Side-chain changes in a minibinder against holo-[acyl-carrier-protein] synthase

A methionine marked the site, lying with a leucine and an isoleucine on a target helix flanked by strands. The target was holo-[acyl-carrier-protein] synthase from Negativicutes, possibly one domain of it. All structures and effects were computed, and none was confirmed by experiment.

Target sequence: MMIIGIGVDLVEVSRIEKALQQEGFKEKIFTDEEIAYCESKKCHAAESFSGRYAVKEAVGKALGTGILPGQFEKIETLPDATGVPQVHLLGPVLITAMNRRVNKVHVSISHTKDLAIAQVVLEG

Starting binder, 82 residues: QLSKGEKEELRKANAELYKLLAKRAKEVLKELEERGSSPEDIQDVKAFIDYLENKPDPNNTANTMFVIKQINYDLDKELKKQ

The binder used its second and third helices and the loop between them. Its A47, F48, Y51, F66, V67 and I71 covered target L94, I95 and M98, while polar side chains reached the strands and loops nearby. Each mutant was made from, and compared with, the running best.

For the A47S and F66H mutant, predicted binding was far worse, with no reliable pose. In binder helix 2, A47 had touched target I95; in helix 3, F66 had rested against target L94 and V102 through V105. Both replacements added polarity at largely nonpolar contacts, but their effects were not separable.

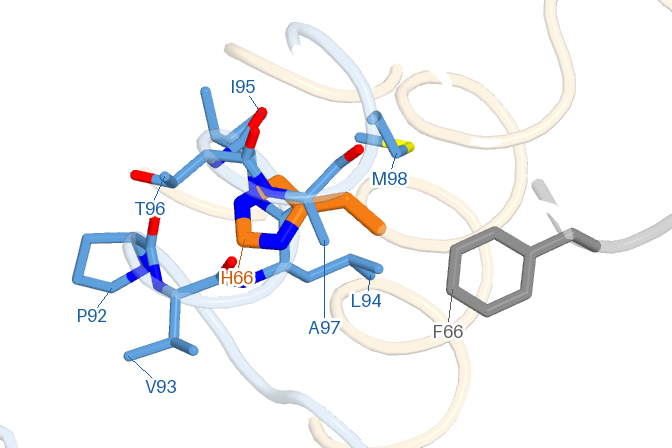
F66H laid onto the earlier pose near target L94, I95 and M98, with the old side chain gray, the new orange and target residues blue. The close-ups each come from a single predicted structure, whose polar contacts are dashed; the text counts only contacts that most of the models share.

F66Y with K77N seemed to hurt predicted binding badly, leaving the placement uncertain. Tyrosine added a hydroxyl to the packed ring, while asparagine removed the helix 3 charge that had paired with target E33 and E76. Either could have been responsible.

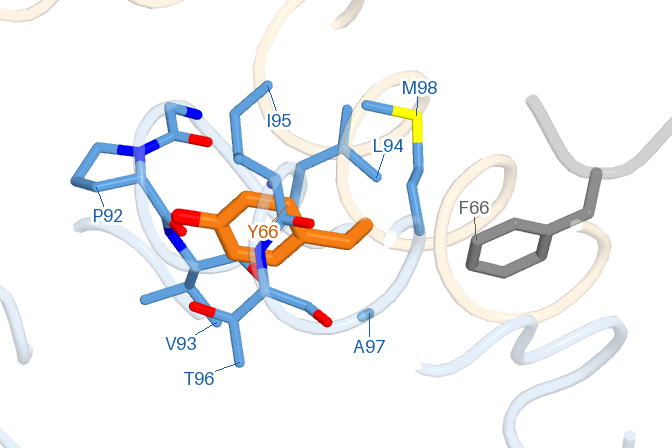
F66Y laid onto the earlier pose near target L94, I95 and M98.

Introduced alone, F66G gave a far lower predicted affinity and no dependable pose. Glycine offered nothing to fill the space between target L94 and V102 through V105, and may also have loosened the binder helix.

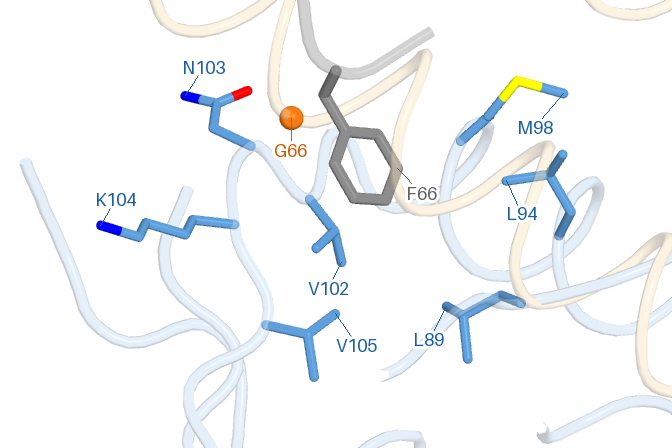
F66G laid onto the earlier pose near target L94 and V102 through V105.

For the D74N mutant, the modelled interface bound better. The helix 3 aspartate had packed against target L90 and hydrogen-bonded to the G91 backbone. Asparagine kept both and added the L89 backbone, probably because its amide can donate to a carbonyl. Binder Y73 also gained a bond to target H88. This became the running best.

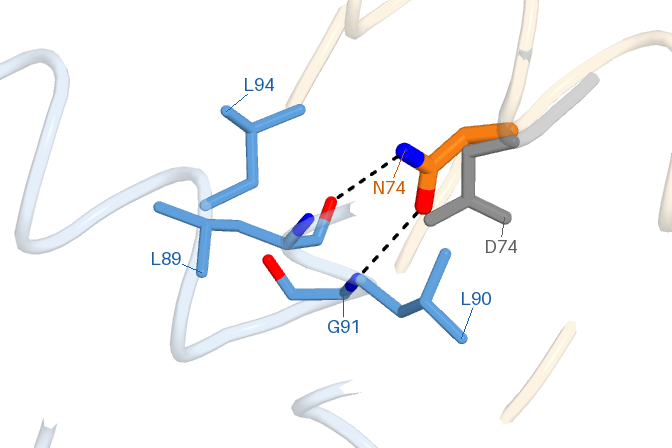
D74N beside target L89, L90 and G91.

Y73F with K77N appeared strongly harmful to computed binding. Without its hydroxyl, the helix 3 ring lost its bonds to target E76 and H88, though it still lay against H88 and L90. Binder N77 merely grazed target L90, and the salt bridges to E33 and E76 disappeared, as did binder Q70's bond to target L89. The acidic patch thus lost its partners, a plausible cause.

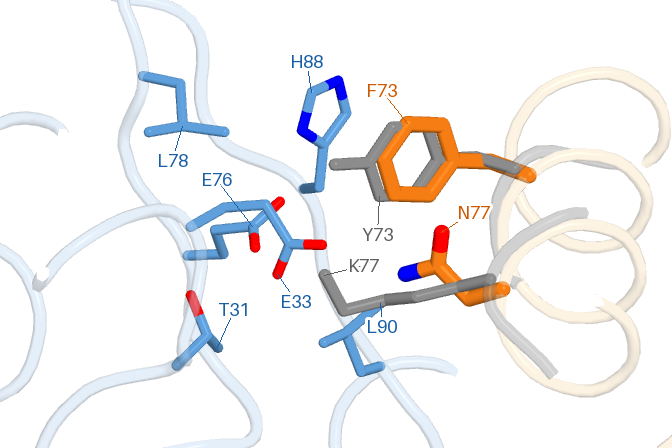
Y73F and K77N near target E33, E76, H88 and L90.

Together, F66L and Y73H left predicted affinity severely compromised, and no trustworthy pose emerged. Leucine was nonpolar but lacked the flat ring that had met target L94 and V102, while histidine shortened the side chain facing E76, H88 and L90. Neither change was isolated here.

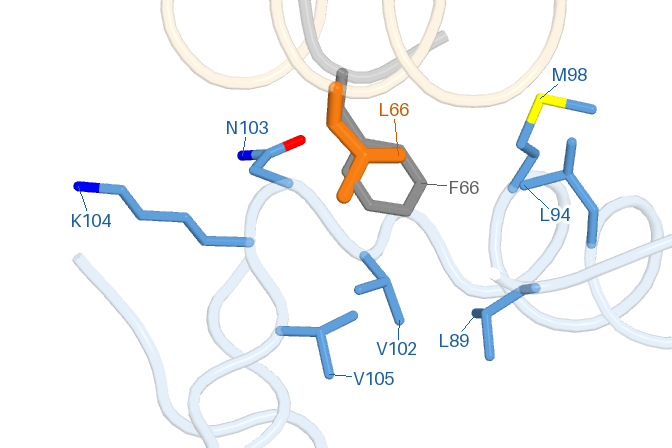
F66L near target L94 and V102 through V105.

For K55I, the interface was predicted to bind about as before. The backbone of this loop lysine had hydrogen-bonded to target R101, whereas isoleucine made no lasting contact. Binder Y51 also lost its bonds to target M98 and R101, suggesting that these polar links contributed little. The change was not kept.

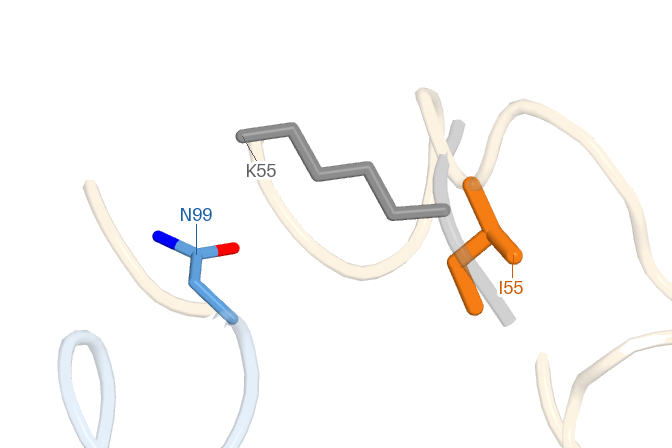
K55I beside target N99.

F48N seemed to hurt modelled binding greatly, and the binder could not be placed with confidence. The helix 2 phenylalanine had covered target G91, L94 and I95. A small polar amide was presumably a poor cover for that greasy surface.

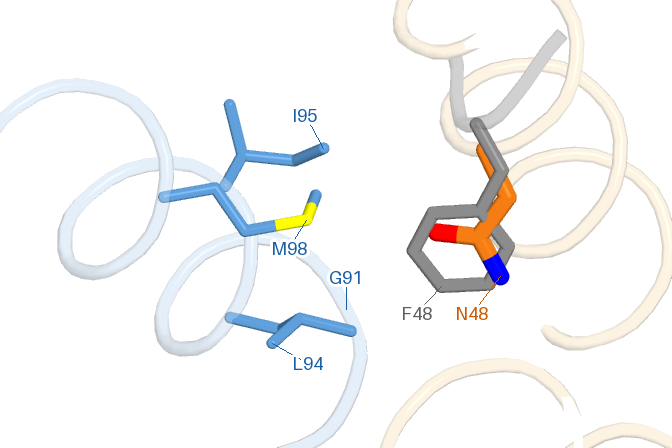
F48N near target G91, L94, I95 and M98.

Introduced into the binder, N74V gave a much weaker predicted affinity. Valine still touched target L90 but could not bond to the L89 and G91 backbone. Binder F48 gained contact with target M98, yet packing apparently could not replace those hydrogen bonds.

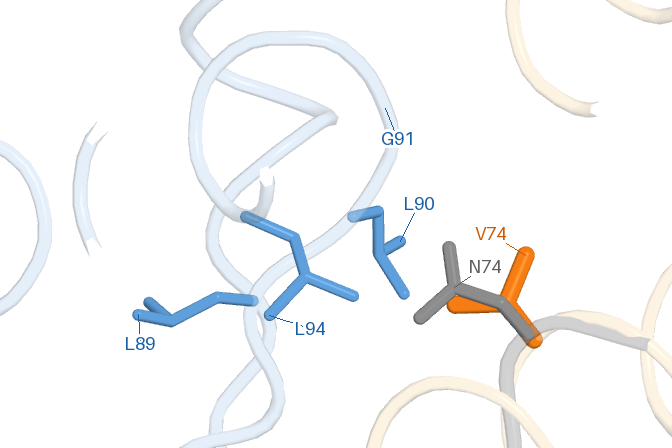
N74V beside target L89, L90 and G91.

For the Q70R mutant, computed binding was far worse. Arginine kept this helix 3 position against target L94 but lost glutamine's bond to the L89 backbone. Binder A62 also left target N103, and N63 lost its bond to V102, suggesting that the longer, charged side chain disturbed the fit.

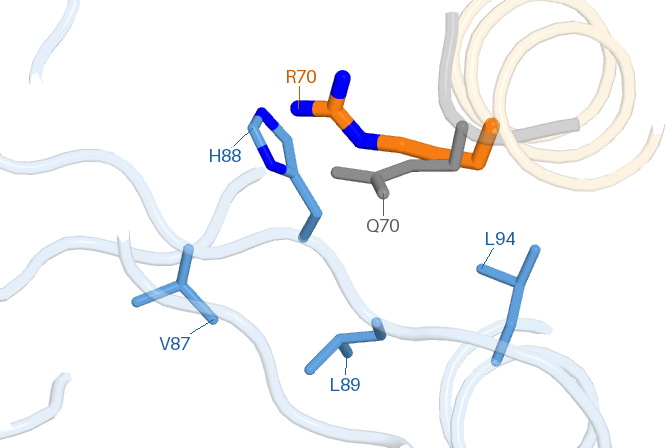
Q70R near target V87, H88, L89 and L94.

F66A with Q70F appeared very damaging to predicted binding, and yielded no credible pose. Alanine removed the ring beside target L94 and V102, and the ring added a helical turn away lacked the amide that had bonded to L89. The blame could not be divided.

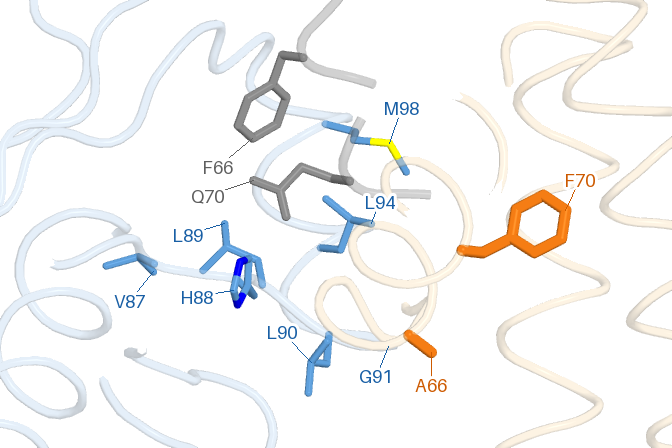
F66A and Q70F laid onto the earlier pose near target L89, L94 and M98.

On its own, Y73H lowered predicted affinity. Histidine preserved the hydrogen bonds to target E76 and H88 but no longer packed against E76 or L90, and binder Q70 gained a bond to the target V87 backbone. Tyrosine's larger surface therefore seemed to matter as well as its polarity.

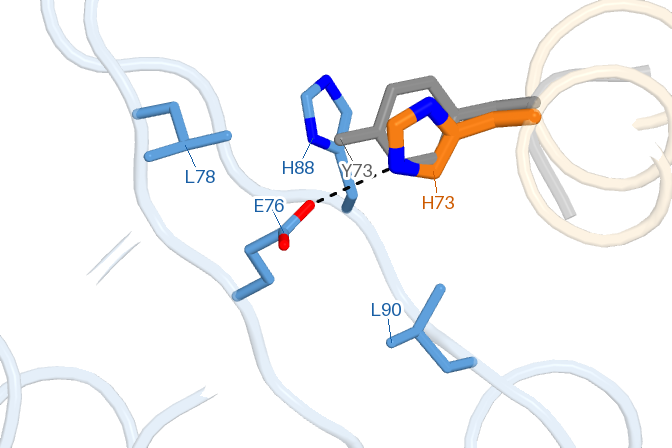
Y73H near target E76, H88 and L90.

For the K69D and E78M mutant, the interface was predicted to bind better. Neither helix 3 position touched the target steadily before or after. Binder D44 lost its salt bridge to target K74, and binder Y73 its bond to target H88, so the contacts did not explain the gain. Both changes entered the running best.

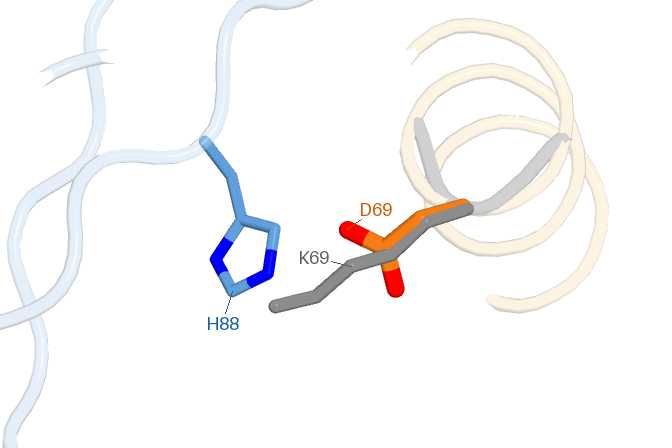
K69D near target H88.

Y51F seemed not to matter for predicted binding. The helix 2 ring stayed on target M98, while the hydroxyl's bonds to the M98 backbone and R101 vanished. As with K55I, those bonds looked dispensable. Tyrosine was retained.

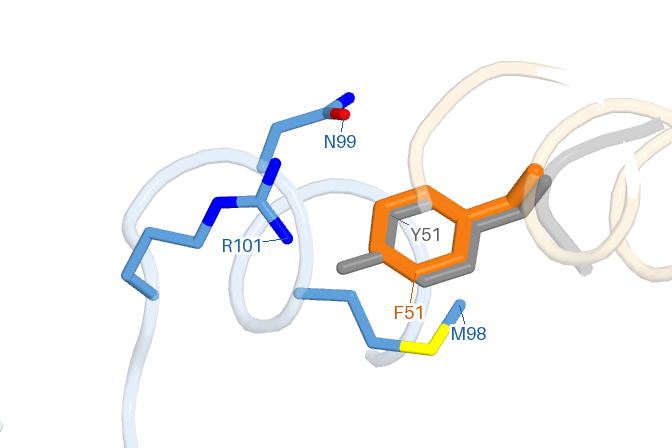
Y51F beside target M98, N99 and R101.

Introduced together, F48M and N74V sharply reduced computed affinity. Flexible methionine only brushed target L94 and I95, and valine again gave up the L89 and G91 backbone bonds. Binder F66 also lost contact with target L94. Because N74V had been very costly alone, methionine's share remained unclear.

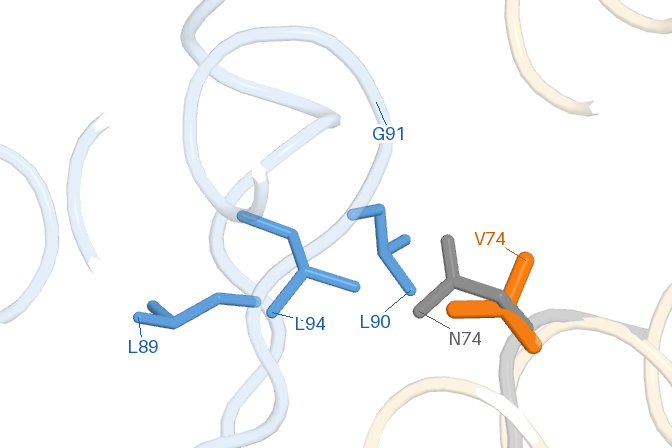
N74V near target L89, L90, G91 and L94.

For the E33I and N63E mutant, modelled binding was better. Binder position 33, in helix 1, made no steady target contact in either form. In helix 3, N63 had bonded to target V102 and N103; glutamate instead formed a salt bridge with R101. Binder D69 gained a bond to target H88, while Y51 lost its hydrogen bonds. The new charge pair may have helped, although neither change was tested alone. Both were kept.

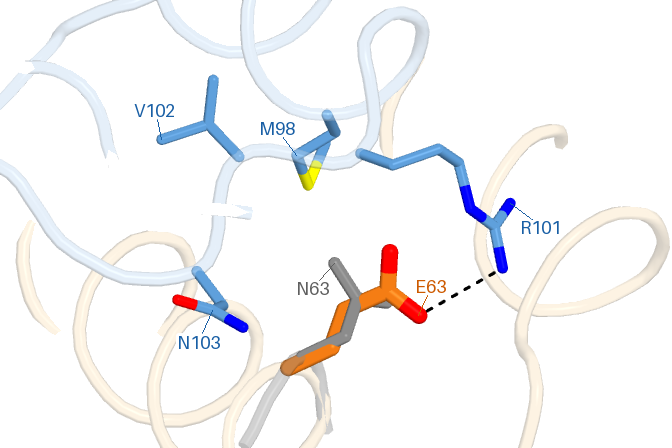
N63E near target R101, V102 and N103.

That mutant was the best overall, carrying E33I, N63E, K69D, D74N and E78M. Its predicted interface was confident and ranked far above the starting design's.

Final binder: QLSKGEKEELRKANAELYKLLAKRAKEVLKELIERGSSPEDIQDVKAFIDYLENKPDPNNTAETMFVIDQINYNLDKMLKKQ

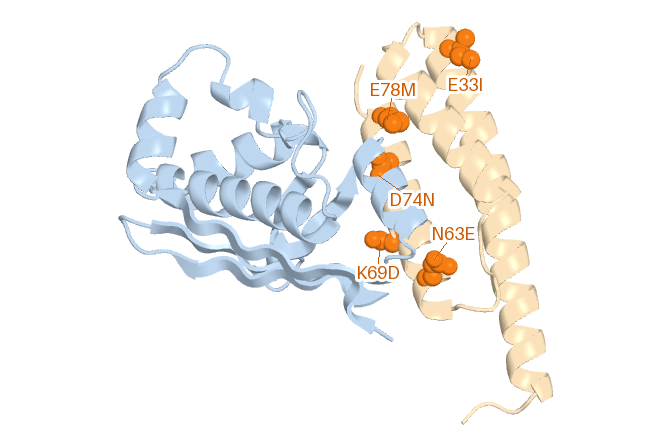
The final complex, with the target pale blue, the binder pale orange and side chains that differ from the start as orange spheres.

The predictions favored a nonpolar core with well-placed polar groups beside it. Binder F48 covered target G91, L94 and I95, and binder F66 lay between target L94 and V102 through V105. Every mutant replacing either phenylalanine fared far worse, though only F48N and F66G were isolated. Along the target's L89 to G91 backbone, the models preferred neutral amides, binder Q70 and N74, over arginine at 70 and aspartate or valine at 74.

Toward target E33, E76, H88 and L90, they favored tyrosine at binder 73 and probably lysine at 77. Either tyrosine or phenylalanine served at binder 51 over target M98, position 55 tolerated isoleucine, and glutamate at 63 opposite target R101 was promising but not isolated. The predictions argued chiefly against shrinking the core rings or making them polar, and against giving up the amide bonds to the target backbone.